The site on the YkgJ family cysteine cluster protein from Armatimonas sp. posed a mixed chemical problem. It offered a strand edge, whose backbone needed hydrogen-bond partners, beside loops rich in aromatic side chains, which needed nonpolar cover. A 63-residue minibinder had to meet both at once. All structures and binding outcomes here were predicted by computation, and none was measured.

Target sequence: MAEPLRIIGETTEPQQSWTRFLERRSALEAEMLLEVCNGCDHCGTRCMAGFGVTQPEWEAVQAFLAEQPVTELERIEAQEKEVAWPGADEFDARVRYCRFRDMEKNRCSIYPVRPTICRLFGHTQWLPCPIEAVSSYPDSAATLWNAYRTEKRKPWEEWQEEENNGYMSNA

Starting binder: MIEIYKHSVEGDKLIISMLVDKKTPDKDVKKFVKYMIKLYEKQGFDVKVEKDGNKYRFILEPR

The two are predicted to dock like this:
Amino acid sequence: MAEPLRIIGETTEPQQSWTRFLERRSALEAEMLLEVCNGCDHCGTRCMAGFGVTQPEWEAVQAFLAEQPVTELERIEAQEKEVAWPGADEFDARVRYCRFRDMEKNRCSIYPVRPTICRLFGHTQWLPCPIEAVSSYPDSAATLWNAYRTEKRKPWEEWQEEENNGYMSNA
Amino acid sequence: MIEIYKHSVEGDKLIISMLVDKKTPDKDVKKFVKYMIKLYEKQGFDVKVEKDGNKYRFILEPR
């Protein structure tokens, strides 16, 4: 199946493309050596503010958060995300982490619904494992990344602002 | 002080945005920039650096 995606005349191309994207992502995850990443946080240095996510990814995160204990959400939100640059104490440098990073556990608090970019870290030739614990990268990862990077993506904050502006008075 | 305050994507490139306090010695900034370039090259990126005053952008291109 070399080139399955030229769909002429479809009016729902973004949705159909996303469905096919998810099929490929599921196939990639089946090829990944996920046991190596269980409990590892070394890709967390890429877990920084500002990455954009697709609308379906934003929606999945919102649904997941609605299922979580409020006290857990408050604990994560209250954490300071600007910290000293990890592993480089000789520099007076700071970094801002993603709002969903659990800074106490050094883990993503939305792990089950991580956006695609976060799933690719450490498992592709161009986003390789920073400690070389993963040394084999499936060809499907390149296909997935190329499809993903052409999707419209916005930071969490921009999706949130759009949602609020639809319902909020002038603030 | 050096502050890495944002990761973003522009087209197909990863961008790391950095702000440098005026009090930070130039030699420390140069050392950190070299450190960042090496860090991301080891991770498989081609790295370009753009400077505009006290703002730096590390432009990471997948190979």

In the starting model, the binder's first strand paired with the backbone of target Asp92, Arg94 and Arg96, then with that of Ala49 and Phe51. Its helix lay against target Trp85 and Phe91.

## Asp12→Glu

Tighter binding was computed for Asp12→Glu, in the binder's second strand. The aspartate had only grazed target Arg149, whereas glutamate lay against target Trp126 and Trp145. Since the charge was unchanged, the gain probably came from the reach of the extra methylene. This variant became the working design.

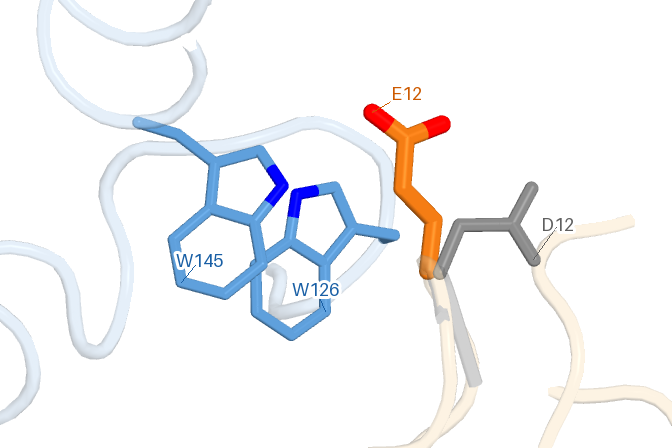
Asp12→Glu beside target Trp126 and Trp145, with the old binder laid onto the new pose, the old side chain gray, the new one orange and target residues blue. These views use one predicted model apiece and draw its polar contacts as dashes; the text follows the consensus of the predictions, so the two can differ.

## Lys6→Tyr

Owing to Lys6→Tyr in the first strand, the modelled complex weakened greatly. Both side chains touched target Gly50, so the local contact explained little. Elsewhere, binder Val9 and Glu12 lost target Trp126, and binder Ile4 lost target Met48, suggesting that the ring disturbed how the sheet sat. Lys6 stayed.

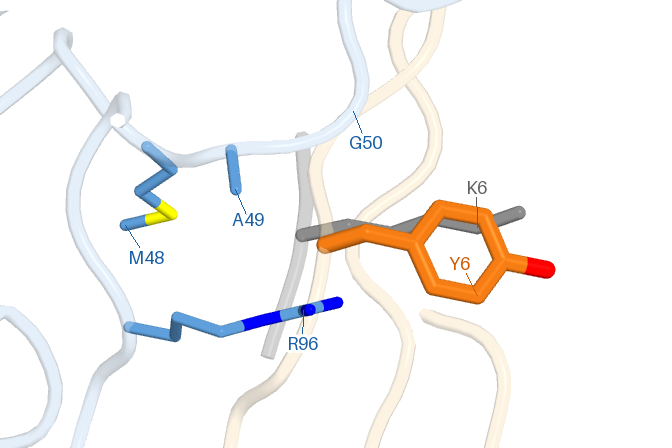
Lys6→Tyr with target Met48, Ala49, Gly50 and Arg96.

## Asp28→Tyr and Tyr35→Val

Once Asp28→Tyr and Tyr35→Val were introduced into the helix, the predicted interaction weakened sharply, and both were dropped. Tyr28 gained packing against target Phe91 and hydrogen bonds to the target backbone at Glu90 and Asp92. Val35 kept target Phe91 but no longer reached Trp85 or Ala88. Losing that aromatic cover plausibly outweighed the gains, though neither substitution was tested alone.

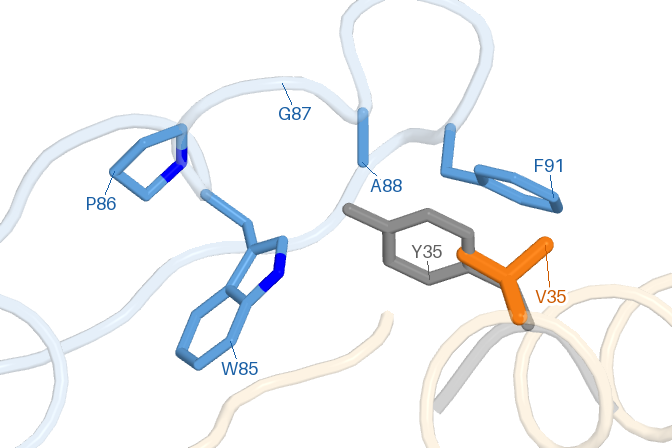
Tyr35→Val beside target Trp85, Ala88 and Phe91.

## Ile4→Val and His7→Gln

For Ile4→Val with His7→Gln, both in the first strand, the computed binding was tighter. Val4 gave up target Val95 but preserved the strand pairing and the contacts with target Met48 and Trp85. Gln7 still lay against target Met48 and Phe51, and added hydrogen bonds to the backbone of Arg46 and Met48. A flexible amide suits exposed loop backbone, which may explain the gain. Both substitutions entered the working design.

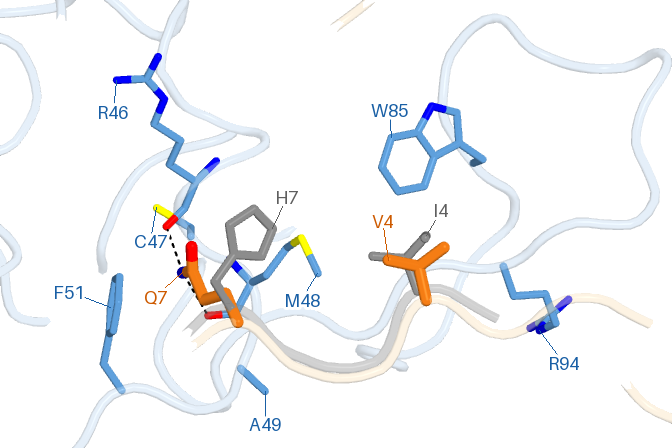
Ile4→Val and His7→Gln with target Arg46, Met48, Phe51 and Trp85.

## Val4→Ile and Glu12→Asp

With the reversions Val4→Ile and Glu12→Asp, the modelled complex weakened. Ile4 recovered target Val95, but Asp12 fell almost out of reach of target Trp126 and Trp145, and binder Ile16 lost target Met48. Given the earlier single substitution at position 12, the shorter acid was the likelier cause. Val4 and Glu12 were retained.

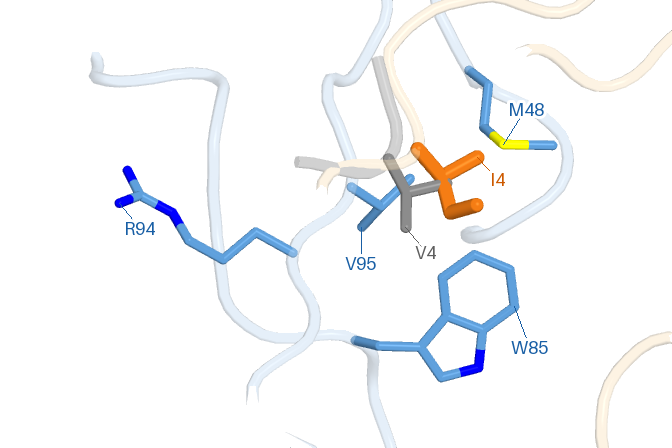
Val4→Ile among target Met48, Trp85, Arg94 and Val95.

## Met1→Ala, Phe32→Met and Lys42→Arg

Once Met1→Ala, Phe32→Met and Lys42→Arg were made, the predicted interaction weakened. Ala1 kept little of the methionine's contact with target Asp92 and Arg94. In the helix, Met32 held target Phe91 and Ala93 but lost Trp85, and Arg42 found no lasting partner where lysine had brushed target Pro130. The missing ring at position 32 was a reasonable suspect. None was kept.

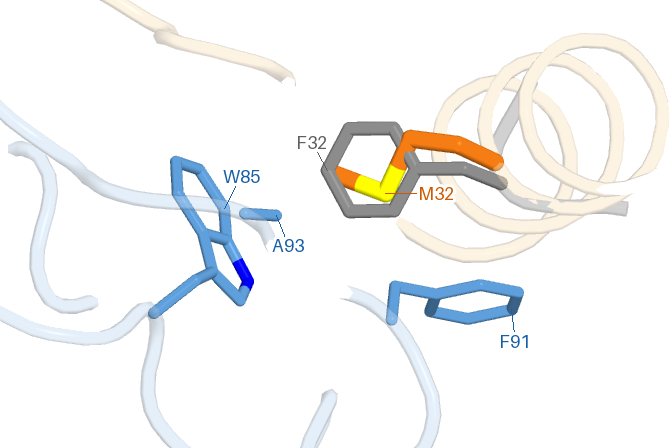
Phe32→Met facing target Trp85, Phe91 and Ala93.

## Lys6→Arg, Leu14→Phe and Gly44→Ser

Weaker binding was computed for Lys6→Arg, Leu14→Phe and Gly44→Ser, and the variant was set aside. Arg6 settled against target Gly50, while loop residue 44 traded a faint contact with target Pro128 for one with Gln125. In the second strand, Phe14 kept target Phe51 but exchanged Leu127 for Trp145. Its bulk may have displaced its neighbours, since binder Val9 and Glu12 lost target Trp126. Binder Leu39 also left target Trp85.

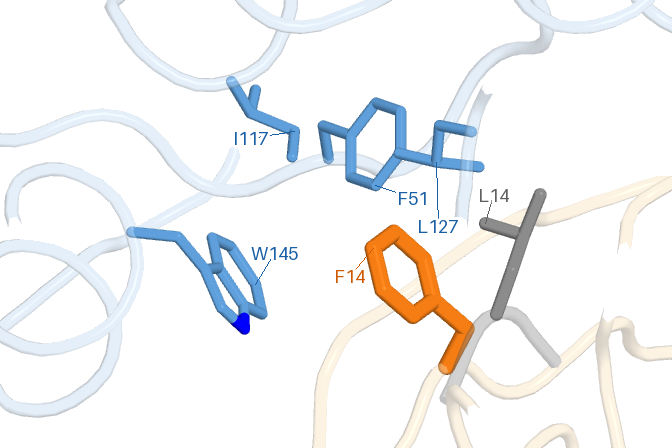
Leu14→Phe among target Phe51, Ile117, Leu127 and Trp145.

## Val9→Ile

With Val9→Ile in the first strand, the modelled complex held about as before. Isoleucine kept target Phe51, Trp126 and Trp145 and added Ile117, while binder Phe45 picked up target Leu127. This nonpolar patch apparently had room for another carbon without rewarding it, so the working design kept valine.

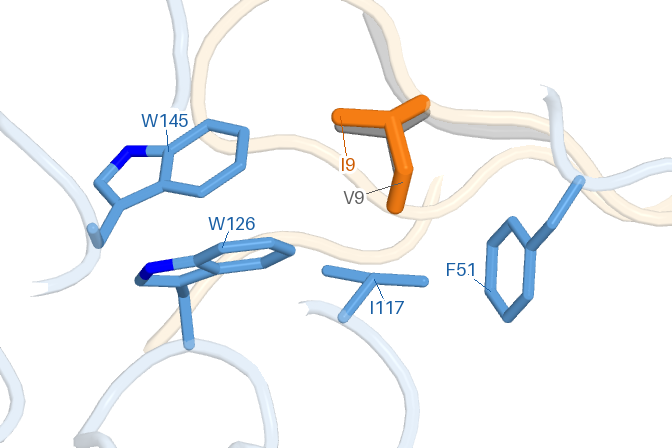
Val9→Ile with target Phe51, Ile117, Trp126 and Trp145.

## Gln7→His

Once Gln7→His was introduced alone, the predicted interaction weakened. Histidine bonded to the target backbone at Thr45 and Arg46 instead of Arg46 and Met48, and reached Phe121, but the main-chain bond to target Ala49 disappeared. Binder Ile16, Lys31 and Gln43 also lost contacts, although Leu14 gained one. Glutamine seemed to fit the loop's geometry better, and it stayed.

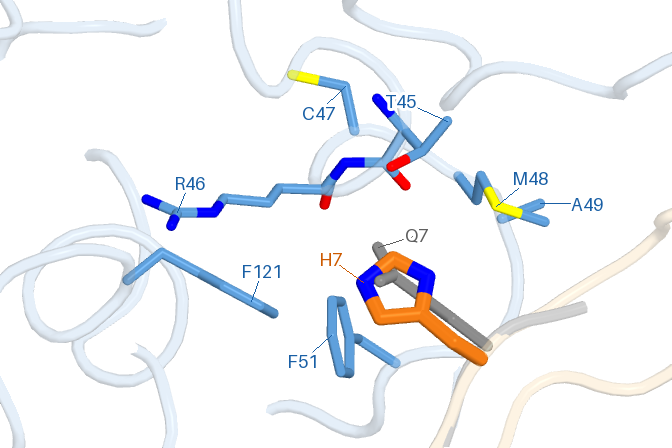
Gln7→His beside target Thr45, Arg46, Met48, Ala49, Phe51 and Phe121.

## Gln7→Pro, Met36→Phe and Leu39→Val

The computation for Gln7→Pro, Met36→Phe and Leu39→Val gave far weaker binding. Proline has neither a backbone NH nor a polar side chain, and the hydrogen bonds to target Arg46, Met48 and Ala49 vanished. In the helix, Phe36 still touched target Trp85, but Val39 fell short of it and binder Tyr35 lost its hydrogen bond there. Both regions probably contributed, and the variant was discarded.

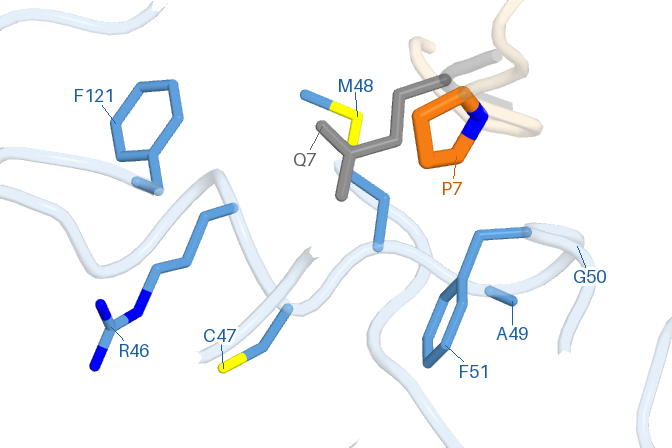
Gln7→Pro along the target loop from Arg46 to Phe51.

## Glu3→Arg, Lys13→Ile and Lys55→Tyr

Owing to Glu3→Arg, Lys13→Ile and Lys55→Tyr, the modelled complex strengthened, and all three joined the working design. In the first strand, Glu3 had placed a negative charge near target Glu82. Arginine formed a salt bridge there instead, despite lying close to target Arg96. Neither Ile13 nor Tyr55 held a stable target contact, so the charge reversal was the likeliest explanation, although it was not isolated.

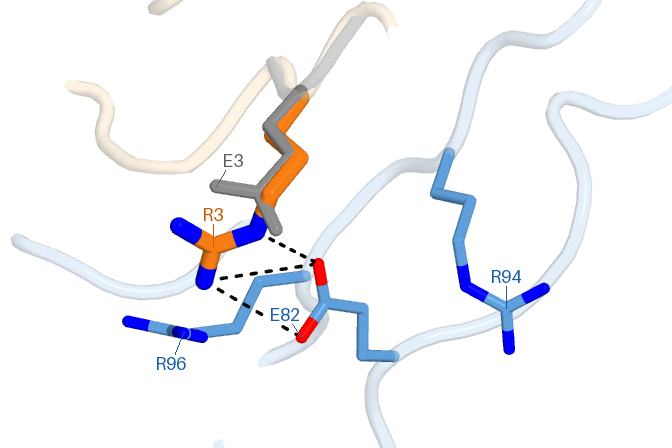
Glu3→Arg with target Glu82, Arg94 and Arg96.

## Glu12→His, Tyr40→Pro and Pro62→Ala

Once Glu12→His, Tyr40→Pro and Pro62→Ala were in place, the predicted interaction weakened. His12 still touched target Trp126 and Trp145 but lacked the glutamate's hydrogen bond to Trp145. Ala62 kept target Trp126 and added Gln125. Tyr40 had hardly met the target, but proline there could have distorted the helix, and binder Tyr35 did lose target Ala88. None was carried forward.

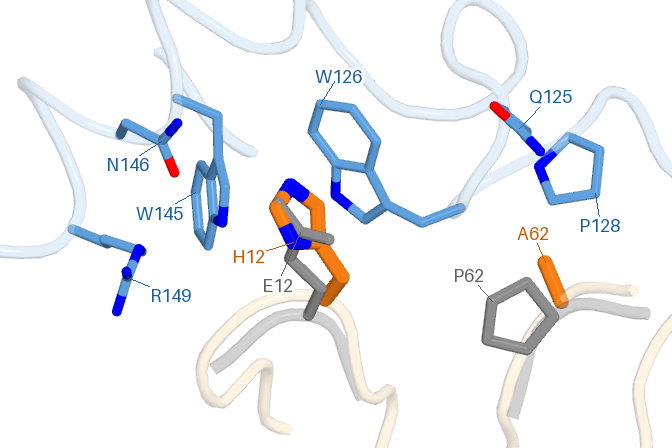
Glu12→His and Pro62→Ala near target Gln125, Trp126 and Trp145.

## Arg3→Glu, Leu14→Ile and Gln43→Leu

For Arg3→Glu, Leu14→Ile and Gln43→Leu, the computed binding was much weaker. Glu3 again faced target Glu82 with a like charge, and Ile14 kept target Leu127 but lost Phe51. Leu43 touched target Pro130 as glutamine had, while binder Gln7 lost its bond to target Met48. Repulsion and poorer packing probably added up, and the working design stood.

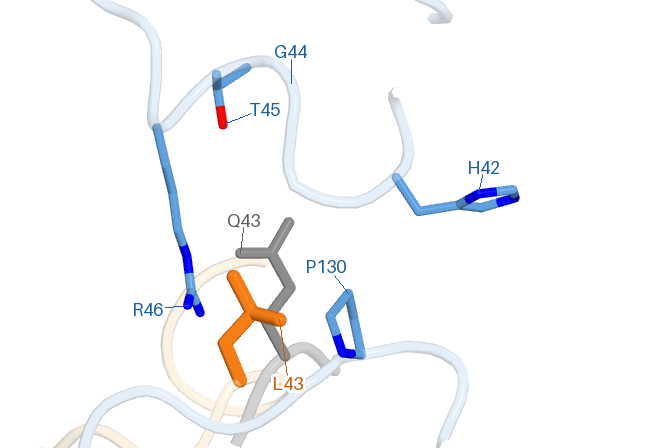
Gln43→Leu near target Thr45, Arg46 and Pro130.

## Leu39→Phe

With Leu39→Phe in the helix, the complex was predicted to hold much as before. Either side chain rested on target Trp85, suggesting that leucine already supplied the useful nonpolar cover and a ring added little. Leucine remained.

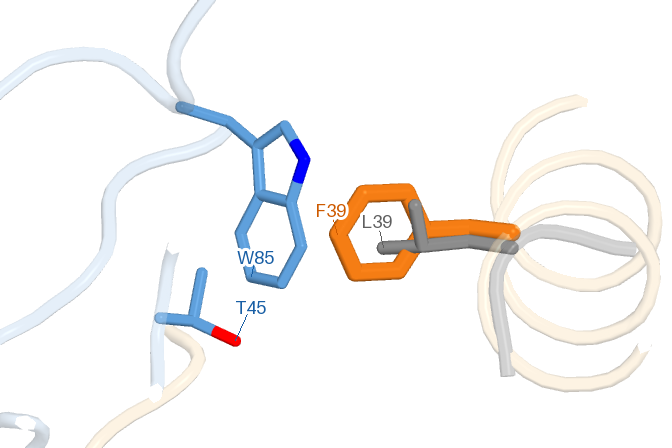
Leu39→Phe beside target Thr45 and Trp85.

## Arg3→Gln and Glu12→Arg

Once Arg3→Gln and Glu12→Arg were introduced, the modelled interaction weakened. Gln3 reduced the salt bridge with target Glu82 to a neutral hydrogen bond. Arg12 lay on target Trp126 and Ala142, leaving Trp145 to bond with the backbone of binder Gly11, and binder Leu14 lost target Phe51. Either substitution could have been responsible, and neither was kept.

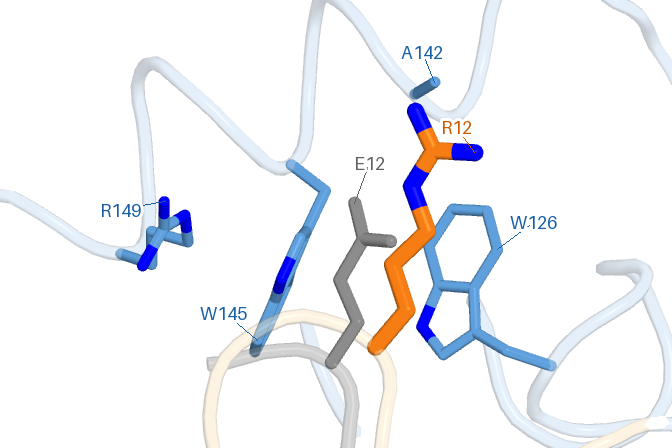
Glu12→Arg with target Trp126, Ala142, Trp145 and Arg149.

## Arg3→Lys and Ser8→Trp

Arg3→Lys with Ser8→Trp gave weaker computed binding and was not adopted. Lysine preserved the salt bridge to target Glu82. Where serine had only skimmed target Phe51, Trp8 covered Phe51, Gly52 and Arg153. Despite this and other new contacts, binder Glu12 lost its packing against target Trp145, and binder Leu14 lost target Phe51. The large indole may have won its surface at the expense of better contacts.

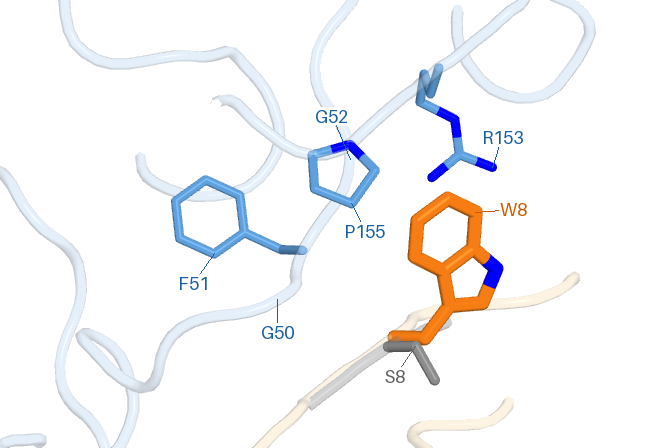
Ser8→Trp beside target Phe51, Gly52 and Arg153.

## Pro62→Ser

After Pro62→Ser in the fourth strand, the modelled complex was about as stable as before. Serine stayed against target Trp126 and added a hydrogen bond to the backbone of target Gln125. Such a bond may merely replace one made with water. The working design kept proline.

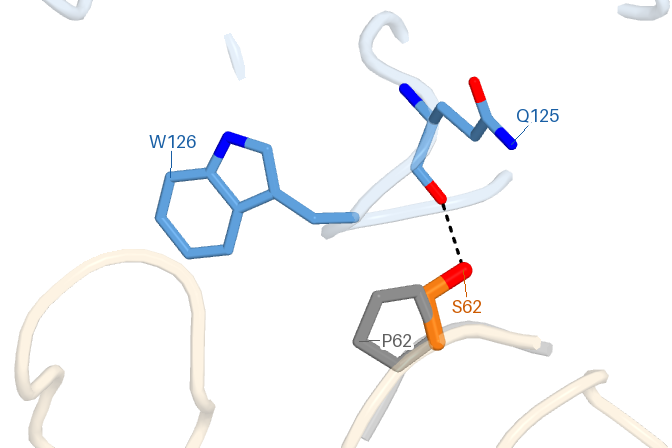
Pro62→Ser with target Gln125 and Trp126.

## Met1→Ser

Once Met1→Ser was made, the predicted interaction persisted essentially unaltered. Serine left target Arg94 and scarcely reached Asp92, and binder Val9 lost target Trp145. The terminal side chain therefore seemed to contribute little, though methionine was retained.

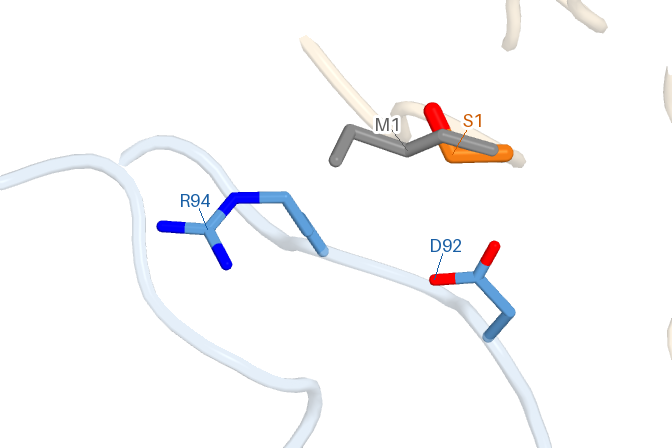
Met1→Ser beside target Asp92 and Arg94.

## Phe32→Arg and Tyr35→Phe

For Phe32→Arg with Tyr35→Phe, the computed binding was far weaker, and both were rejected. The binder could not be placed reliably, so its new contacts were unknown. Phe32 had nestled among target Trp85, Phe91 and Ala93, where a charge would probably be costly, and phenylalanine at position 35 lacked the hydroxyl for bonding to target Trp85. The two effects could not be separated.

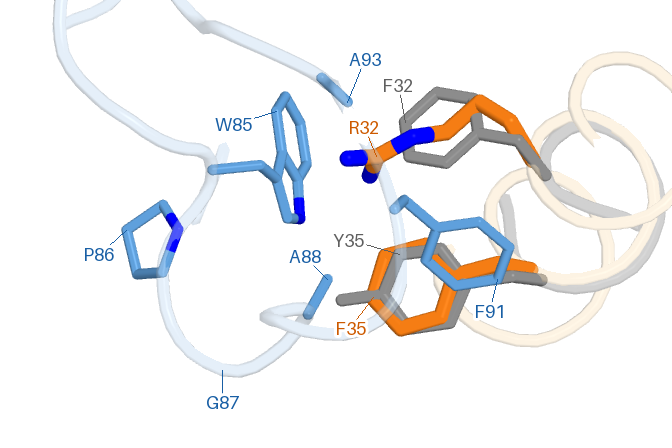
Phe32→Arg and Tyr35→Phe, with the variant laid onto the earlier design's pose, near target Trp85, Ala88, Phe91 and Ala93.

## What the target wanted

The best design was the one completed by Glu3→Arg, Lys13→Ile and Lys55→Tyr, and it also carried Ile4→Val, His7→Gln and Asp12→Glu. It was predicted to bind far better than the start, with a confidently modelled interface.

Final binder: MIRVYKQSVEGEILIISMLVDKKTPDKDVKKFVKYMIKLYEKQGFDVKVEKDGNYYRFILEPR

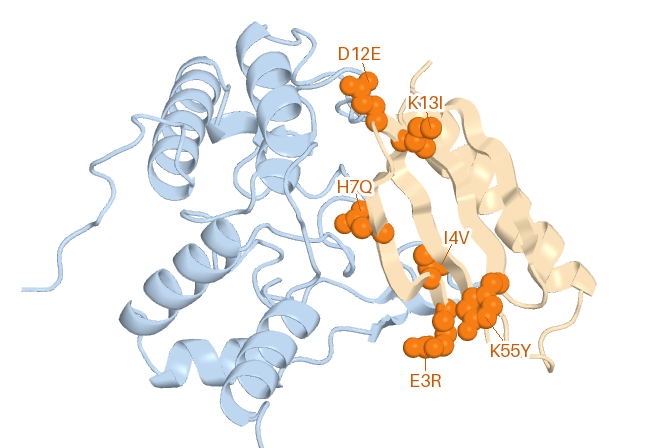
The whole final complex, with the target pale blue, the binder pale orange and side chains that differ from the start as orange spheres.

The predictions favored a first strand paired with the target backbone through binder positions 2, 4 and 7, with glutamine at 7 bonding to the target loop at Arg46 and Met48. They also favored glutamate at binder position 12, long enough to reach target Trp126 and Trp145. Single substitutions supported both side chains. Arginine at binder position 3, opposite target Glu82, looked favorable too, but only on evidence from combined substitutions.

Around these polar anchors, the favored designs covered target Phe51 with modest aliphatic side chains: valine or isoleucine at binder position 9, and leucine at 14. They met target Trp85 and Phe91 with binder Phe32 and Tyr35, backed by leucine or phenylalanine at 39. Binder positions 1 and 62 tolerated serine.

The predictions disfavored tyrosine at binder position 6 and, less separably, variants with an acid at 3, large rings at 8 or 14, proline at 7 or 40, or no ring at 32 or 35. Added contacts did not reliably improve predicted binding, particularly when existing ones were lost along the way.